The nanobody covered a mostly helical surface near the C-terminus of its target, a DUF2513 domain-containing protein from Burkholderiaceae. The patch mixed exposed hydrophobic side chains with polar and charged ones, and extended onto the tail beyond the last helix. No binding was measured: the structures were predicted, and every outcome was inferred from them.

Target: MKFEWDVARGILQAIEDSPQSRRDFDFSSLVIDAEVLHYHLELMSQRGLIETLRHSGLNMPYPQHSVISMRLDGHELLEVMRNDTMWGNIKATVKEKGLGLTLDAIKAAGAWLIHRAFTMHGGS

Starting nanobody: QVQLQESGGGLVQAGGSLRLSCVASGRTIDNDVMVWFRQAPGKERKFVAAILFSITQYAESVKGRFTISRDNAKNTVHLQMNSLKPEDTAVYYCHSRDIVTEESYWGKGTQVTVSS

Here is the predicted structure of the unmutated complex.
Amino acid sequence: MKFEWDVARGILQAIEDSPQSRRDFDFSSLVIDAEVLHYHLELMSQRGLIETLRHSGLNMPYPQHSVISMRLDGHELLEVMRNDTMWGNIKATVKEKGLGLTLDAIKAAGAWLIHRAFTMHGGS
Amino acid sequence: QVQLQESGGGLVQAGGSLRLSCVASGRTIDNDVMVWFRQAPGKERKFVAAILFSITQYAESVKGRFTISRDNAKNTVHLQMNSLKPEDTAVYYCHSRDIVTEESYWGKGTQVTVSS
Repeated sequence: MKFEWDVARGILQAIEDSPQSRRDFDFSSLVIDAEVLHYHLELMSQRGLIETLRHSGLNMPYPQHSVISMRLDGHELLEVMRNDTMWGNIKATVKEKGLGLTLDAIKAAGAWLIHRAFTMHGGS
Repeated sequence: QVQLQESGGGLVQAGGSLRLSCVASGRTIDNDVMVWFRQAPGKERKFVAAILFSITQYAESVKGRFTISRDNAKNTVHLQMNSLKPEDTAVYYCHSRDIVTEESYWGKGTQVTVSS
């Protein structure tokens, strides 16, 4: 099963859009299989983007996660991923530089694009 | 045709407050770096504050006194200026730049005068 940053982005957006910060997050708008959802929640939790309660047992084919909250690293990441145009630019930048689309590459491309945007102040 | 229209300038006593607005027409500013510059008489145009999405930057001389914000629904950026000083006297210009196309636009400016 492949980790997809477009799915992770959708998960972070759904958590942010929730009227409550710690319960009953609705991911149905993502239109993804429950196993794919919980695969992403597992890995995102391991990376410190979100906080979850992990449920597993002998009769469960895969671990399931209840989302508690987005962690600070998740908020910072979503700052660069939230906007469709910015996210498209990050993916293009990472590809242009011959990099894999990894968390570190996304953060670096995001920081670079933000820095570039602010250092190109008008004046002439 | 793209236009930026500044408003909210005027004459104010030192220690007072003003709120500048910049309304864009002809394009949305959602994906723009929105910047306030100012130009005092006989001086070069200087950076004041910038905003991209929710991320802000400020010139050191205005940190803690000025706040940049945006209202994408109204296609508007604001500069709240508090604790104004005579050295804040300038024409304030709104500037936009698209982060993808790098097309940029300038407003015509609004005068701010801070008297002692």

Numbering runs sequentially along each chain, without an antibody scheme. At the start, CDR1 met the target's N83, T85, A117 and F118, while CDR2 lay across E79, N83, M86, I114 and F118. CDR3 reached T85, R116, A117 and M120, and two framework phenylalanines rested on the target's H121. Mutations always refer to the nanobody, and each mutant was compared with the baseline, the best design up to that point.

## Mutant 1

T28->S/A50->G/Q57->R/E102->D ranked better than the starting design. In CDR3, the shorter D102 kept the salt bridge to the target's R116 but gave up packing on M120. In CDR2, R57 lay against the target's F118 as glutamine had, and G50 just grazed that ring. S28, like the threonine before it, made no lasting contact. No single change could be credited, and the contacts offered no obvious explanation. All four were carried forward.

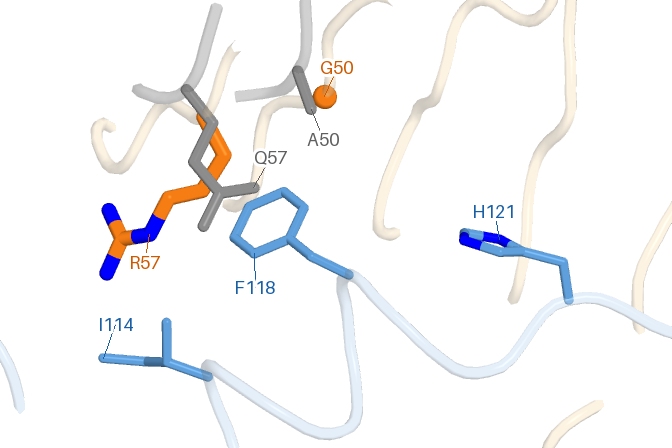
Q57->R and A50->G near the target's I114, F118 and H121, with old side chains gray, new ones orange and target residues blue. Only one of the repeated predictions is pictured each time, with dashes for its possible hydrogen bonds; the text follows the consensus of the predictions, so the two can differ.

## Mutant 2

With N31->G, predicted affinity decreased. This CDR1 asparagine had packed against the target's T85 and hydrogen-bonded to it, a natural pairing of amide and hydroxyl. Glycine offered neither interaction and may also have loosened the loop, so N31 stayed.

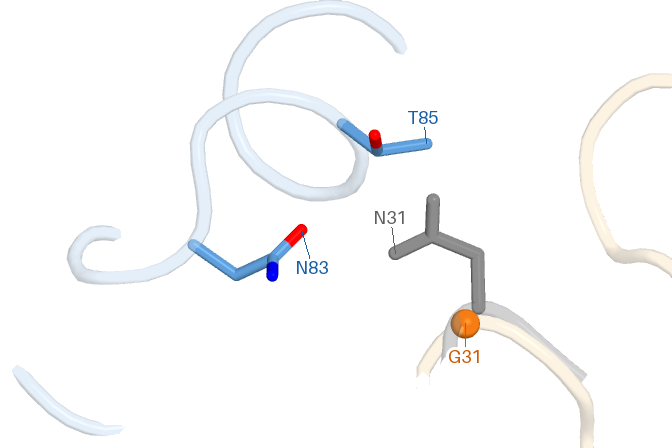
N31->G beside the target's N83 and T85.

## Mutant 3

R97->N ranked worse. From CDR3, arginine had hydrogen-bonded to the backbone of the target's R116 and A117 and packed on M120. Asparagine removed a positive charge that sat close to the target's R116, but the mutant could not be placed reliably on the target. Its side chain was probably too short to reach the backbone at the helix end.

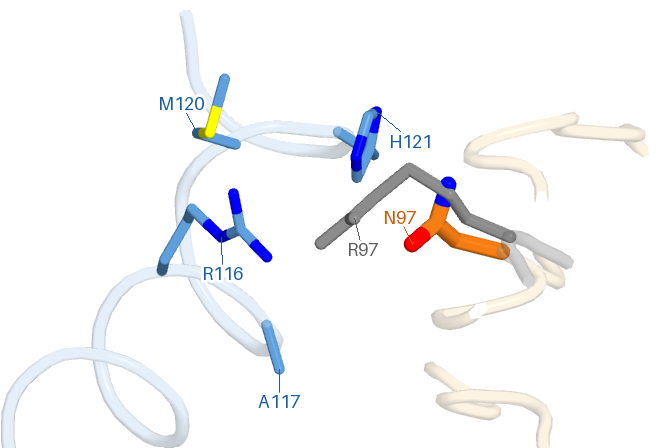
R97->N with the target's R116, A117, M120 and H121.

## Mutant 4

V33->S increased predicted affinity by a large margin. Valine in CDR1 had packed on the target's A117 and F118. Serine kept both contacts and added a hydrogen bond to the A117 backbone. Carbonyls at the end of a helix often lack partners, which likely made a small hydroxyl a good fit.

The framework contacts shifted too: the nanobody's F37 and H95 left the target's H121, and F37 and R45 settled on M120. The nanobody's V35 also gained contact with F118. This became the baseline.

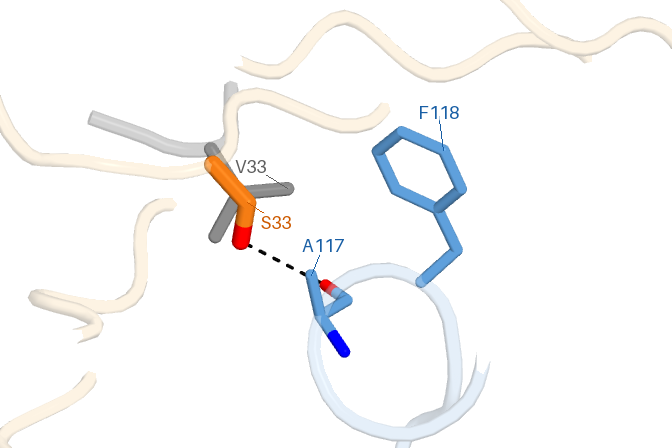
V33->S against the target's A117 and F118.

## Mutant 5

F53->Y/I55->S was expected to hurt badly. In the baseline, these CDR2 residues bridged two parts of the target, with F53 on N83, T85 and M86, and I55 on E79 and I114. The mutant had no dependable binding orientation. Losing isoleucine's hydrophobic bulk or accommodating tyrosine's hydroxyl could each have been responsible.

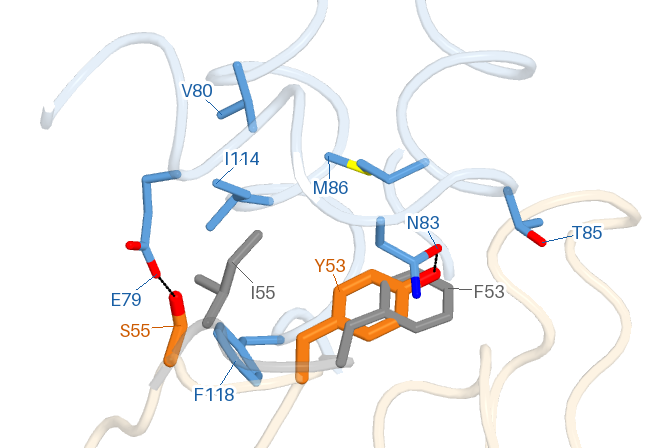
F53->Y and I55->S among the target's E79, N83, T85, M86, I114 and F118.

## Mutant 6

G50->N/I51->V/R57->F/R97->S ranked far worse, and its placement was uncertain. The nanobody's G50 and I51 had only brushed the target's F118. R57 had more to lose, since by now it formed a salt bridge with the target's E79 and packed on I114 and F118. Phenylalanine could not replace that charge, and serine at 97 probably fell short of the target's R116 backbone, although neither effect was isolated.

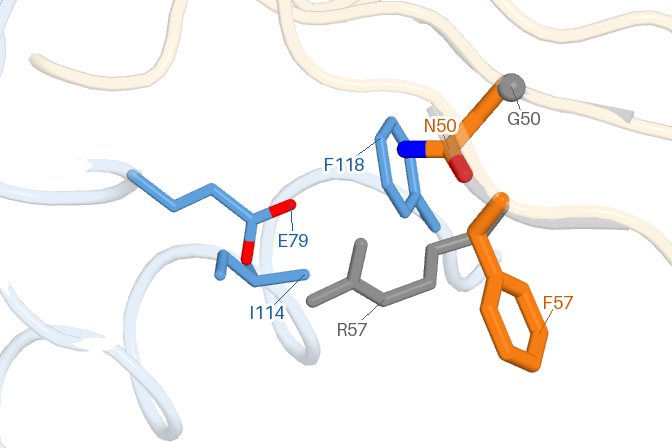
R57->F and G50->N, laid onto the baseline's pose, near the target's E79, I114 and F118.

## Mutant 7

Predicted affinity fell sharply for S33->Q/I51->L/F53->L/D102->N. No convincing complex emerged, so only the old contacts gave clues. Glutamine put a longer side chain where serine had fitted against the target's A117, L53 removed the ring lying on M86, and N102 removed the charge paired with R116. The nanobody's I51 had been peripheral, but the blame could not be divided.

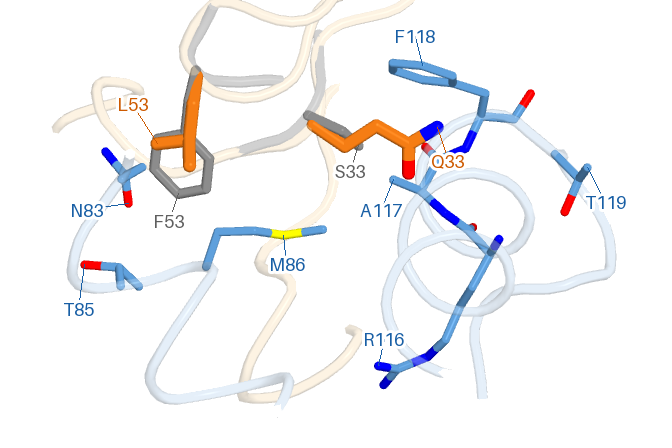
F53->L and S33->Q, laid onto the baseline's pose, with the target's N83, T85, M86, A117 and F118.

## Mutant 8

R97->K/V100->T was expected to help. Both sites lay in CDR3. Lysine kept arginine's hydrogen bond to the target's R116 backbone and added one to the T119 backbone. V100 had only skimmed the target's T85 and N89, whereas the similarly shaped threonine hydrogen-bonded to N89.

The nanobody's D102 also gained packing on R116, while its R57 lost touch with I114. The new hydrogen bonds plausibly explained the gain, though their shares were unknown. Both mutations joined the baseline.

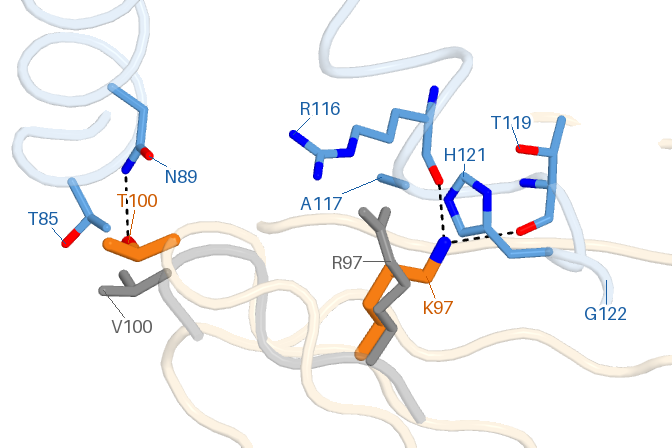
R97->K and V100->T near the target's T85, N89, R116, A117 and T119.

## Mutant 9

S33->P/S54->G ranked below the baseline. Proline still packed on the target's A117 and F118 but could not donate a hydrogen bond to the backbone. In CDR2, glycine lost the bond that S54 had made to the target's R82, and the link from the nanobody's T100 to N89 also disappeared. Retained packing apparently did not make up for these polar losses.

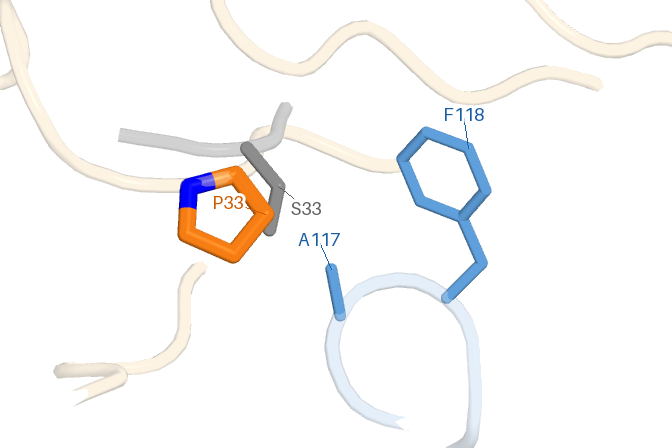
S33->P beside the target's A117 and F118.

## Mutant 10

Restoring two starting residues with G50->A/T100->V decreased predicted affinity. Valine lost the hydrogen bond to the target's N89 and barely reached T85. Alanine packed on the target's F118 more than glycine had, but the nanobody's F47 lost that ring, its L52 lost M86 and its R45 lost M120. The added methyl may have displaced neighbours, though the missing hydroxyl at 100 was an equally plausible cause.

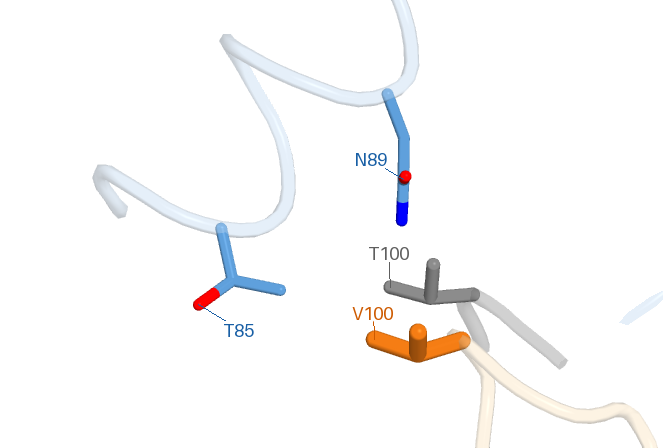
T100->V near the target's T85 and N89.

## Mutant 11

R57->Q/I99->Y was expected to hurt. In CDR3, tyrosine turned isoleucine's glancing contacts into packing on the target's M86, N89 and A117, with hydrogen bonds to N89 and the R116 backbone. However, Q57 kept only the F118 contact and lost the salt bridge to the target's E79. The nanobody's N31 also came off T85, and its L52 off M86. A richer set of contacts at one position did not ensure a better interface overall.

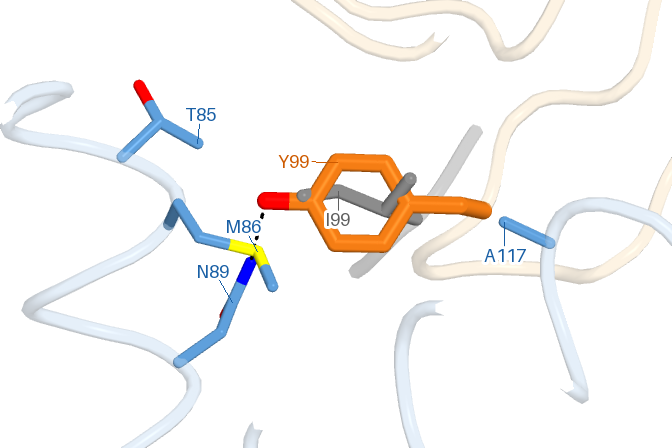
I99->Y with the target's T85, M86, N89 and A117.

## Mutant 12

For F53->G, predicted affinity went down. The ring had covered the target's N83, T85 and M86, and glycine kept none of those contacts. The neighbouring L52 also lost the target's M86, suggesting that the ring helped seat this part of CDR2. New packing between the nanobody's I55 and F118 did not compensate.

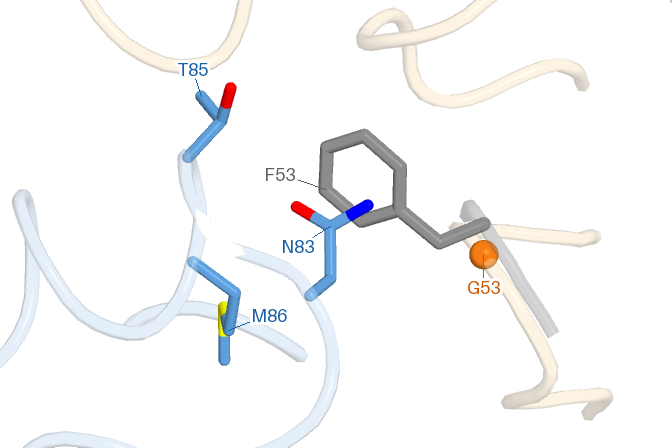
F53->G facing the target's N83, T85 and M86.

## Mutant 13

S33->F ranked far below the baseline, with no trustworthy placement on the target. Serine had sat against the target's A117 and F118 while bonding to the backbone. Phenylalanine lacked the hydroxyl and was probably too large, since the smaller valine and proline had both still packed there.

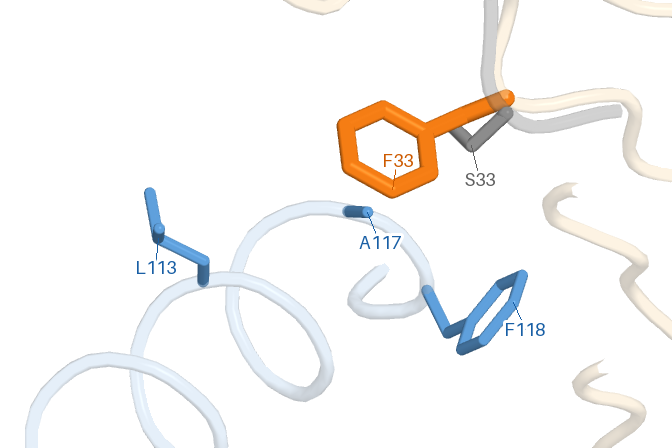
S33->F near the target's L113, A117 and F118.

## Mutant 14

N31->I/L52->Q/I55->L/K97->Q brought a large decrease in predicted affinity and left the binding mode unresolved. Isoleucine could not keep N31's hydrogen bond to the target's T85, and Q52 put a polar amide where leucine had packed on M86 and F118. L55 reshaped the side chain facing the target's E79 and I114, while Q97 removed the amine bonded to the R116 and T119 backbone. Any of these could have contributed.

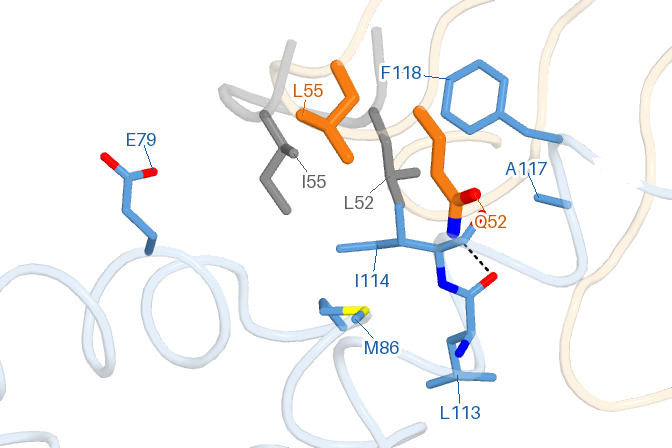
L52->Q and I55->L among the target's E79, M86, I114, A117 and F118.

## Mutant 15

D32->N/S33->V/G50->A/K97->R was expected to hurt substantially. Position 32 made no steady contact in either form, and the other three changes restored starting residues. V33 lost the hydrogen bond to the target's A117 backbone, and A50 packed on F118. R97 traded lysine's bonds for one to A117, packing on A117 and M120 with its charge close to the target's R116.

The nanobody shifted, taking its V35 off F118 and its F37 and R45 off M120. This reversed gains from mutant 4, pointing toward position 33 without isolating it.

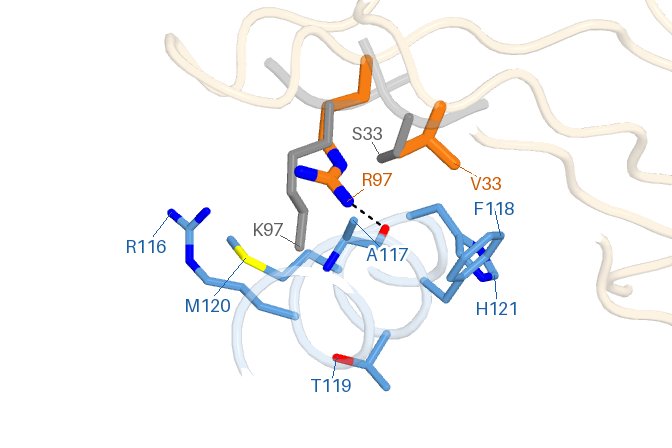
K97->R and S33->V along the target's R116, A117, F118, T119 and M120.

## Mutant 16

N31->V/S33->D/G50->N/D102->E ranked much worse, and the complex could not be modelled with confidence. Aspartate at 33 would normally be unable to donate serine's hydrogen bond to the target's A117 backbone. V31 removed the amide paired with T85, and N50 added bulk beside F118. E102 seemed the mildest change, since it had paired with the target's R116 in the starting design.

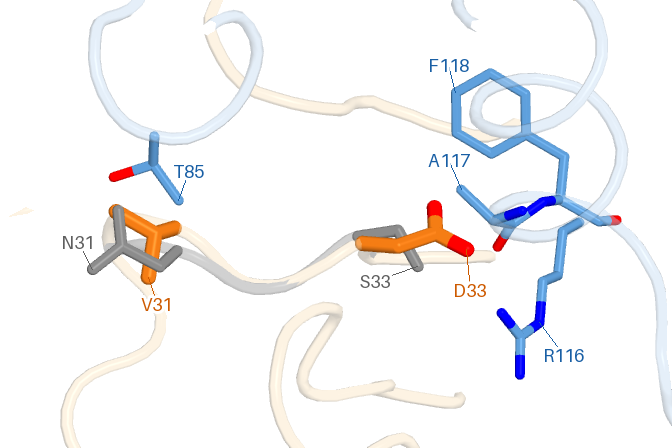
S33->D and N31->V, laid onto the baseline's pose, with the target's T85, R116, A117 and F118.

## Mutant 17

Predicted affinity dropped steeply with S33->Q/G50->L/I55->E/D102->R. No reliable arrangement was found, but in the baseline's orientation E55 would have faced the target's acidic E79, and R102 its basic R116. Q33 and L50 would also have added bulk around the target's F118. Repulsion and crowding were both plausible causes.

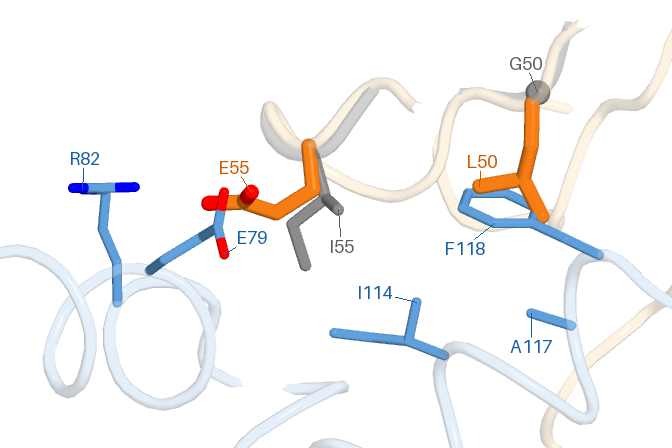
I55->E and G50->L, laid onto the baseline's pose, near the target's E79, R82, I114 and F118.

## Mutant 18

F53->Q ranked worse. Glutamine packed on the target's N83 and hydrogen-bonded to it, but gave up the ring's contacts with T85 and M86. The nanobody's L52 again lost M86, and its R57 lost the salt bridge to E79. Together with mutant 12, this suggested that broad nonpolar coverage mattered more here than an added hydrogen bond.

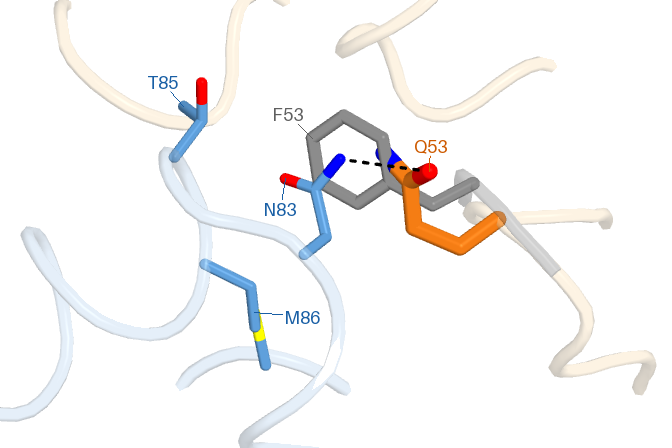
F53->Q beside the target's N83, T85 and M86.

## The best design and what the predictions favored

Mutant 8 was the best overall, carrying T28->S/V33->S/A50->G/Q57->R/R97->K/V100->T/E102->D. It ranked far better than the start, with a moderately confident predicted interface.

Final nanobody: QVQLQESGGGLVQAGGSLRLSCVASGRSIDNDSMVWFRQAPGKERKFVAGILFSITRYAESVKGRFTISRDNAKNTVHLQMNSLKPEDTAVYYCHSKDITTDESYWGKGTQVTVSS

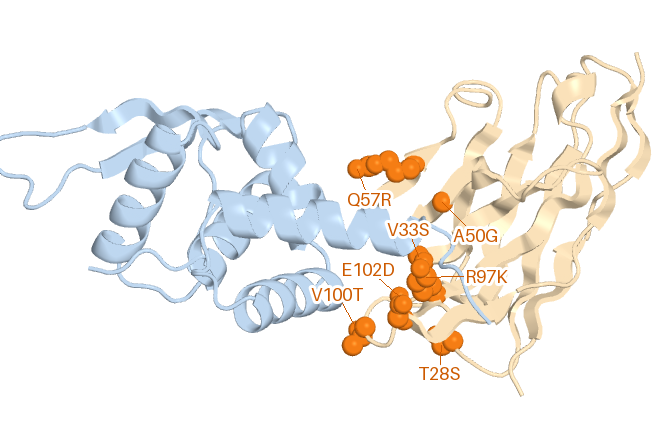
The whole final complex, with the target pale blue, the nanobody pale orange and side chains that differ from the start shown as orange spheres.

The predictions favored hydrogen-bond donors aimed at the target's backbone around the end of its last helix: a small serine at nanobody position 33 for A117, and a long lysine at 97 for R116 and T119. Serine 33 was the clearest individual gain.

They also favored hydrophobic cover, with the nanobody's F53 and L52 over the target's M86, I55 on I114, and V35, F47 and L52 around F118. The framework's F37, R45 and W106 covered the target's M120. Around this core, the preferred design paired the nanobody's N31 with T85, S54 with R82 and T100 with N89, and formed salt bridges from R57 to E79 and D102 to R116. Of these polar partners, only N31 was tested alone.

Single mutations argued against a bulky ring at 33, a short side chain at 97, and removing N31 or the ring at 53. Less directly, the predictions favored keeping position 50 small and avoiding like charges opposite the target's E79 and R116.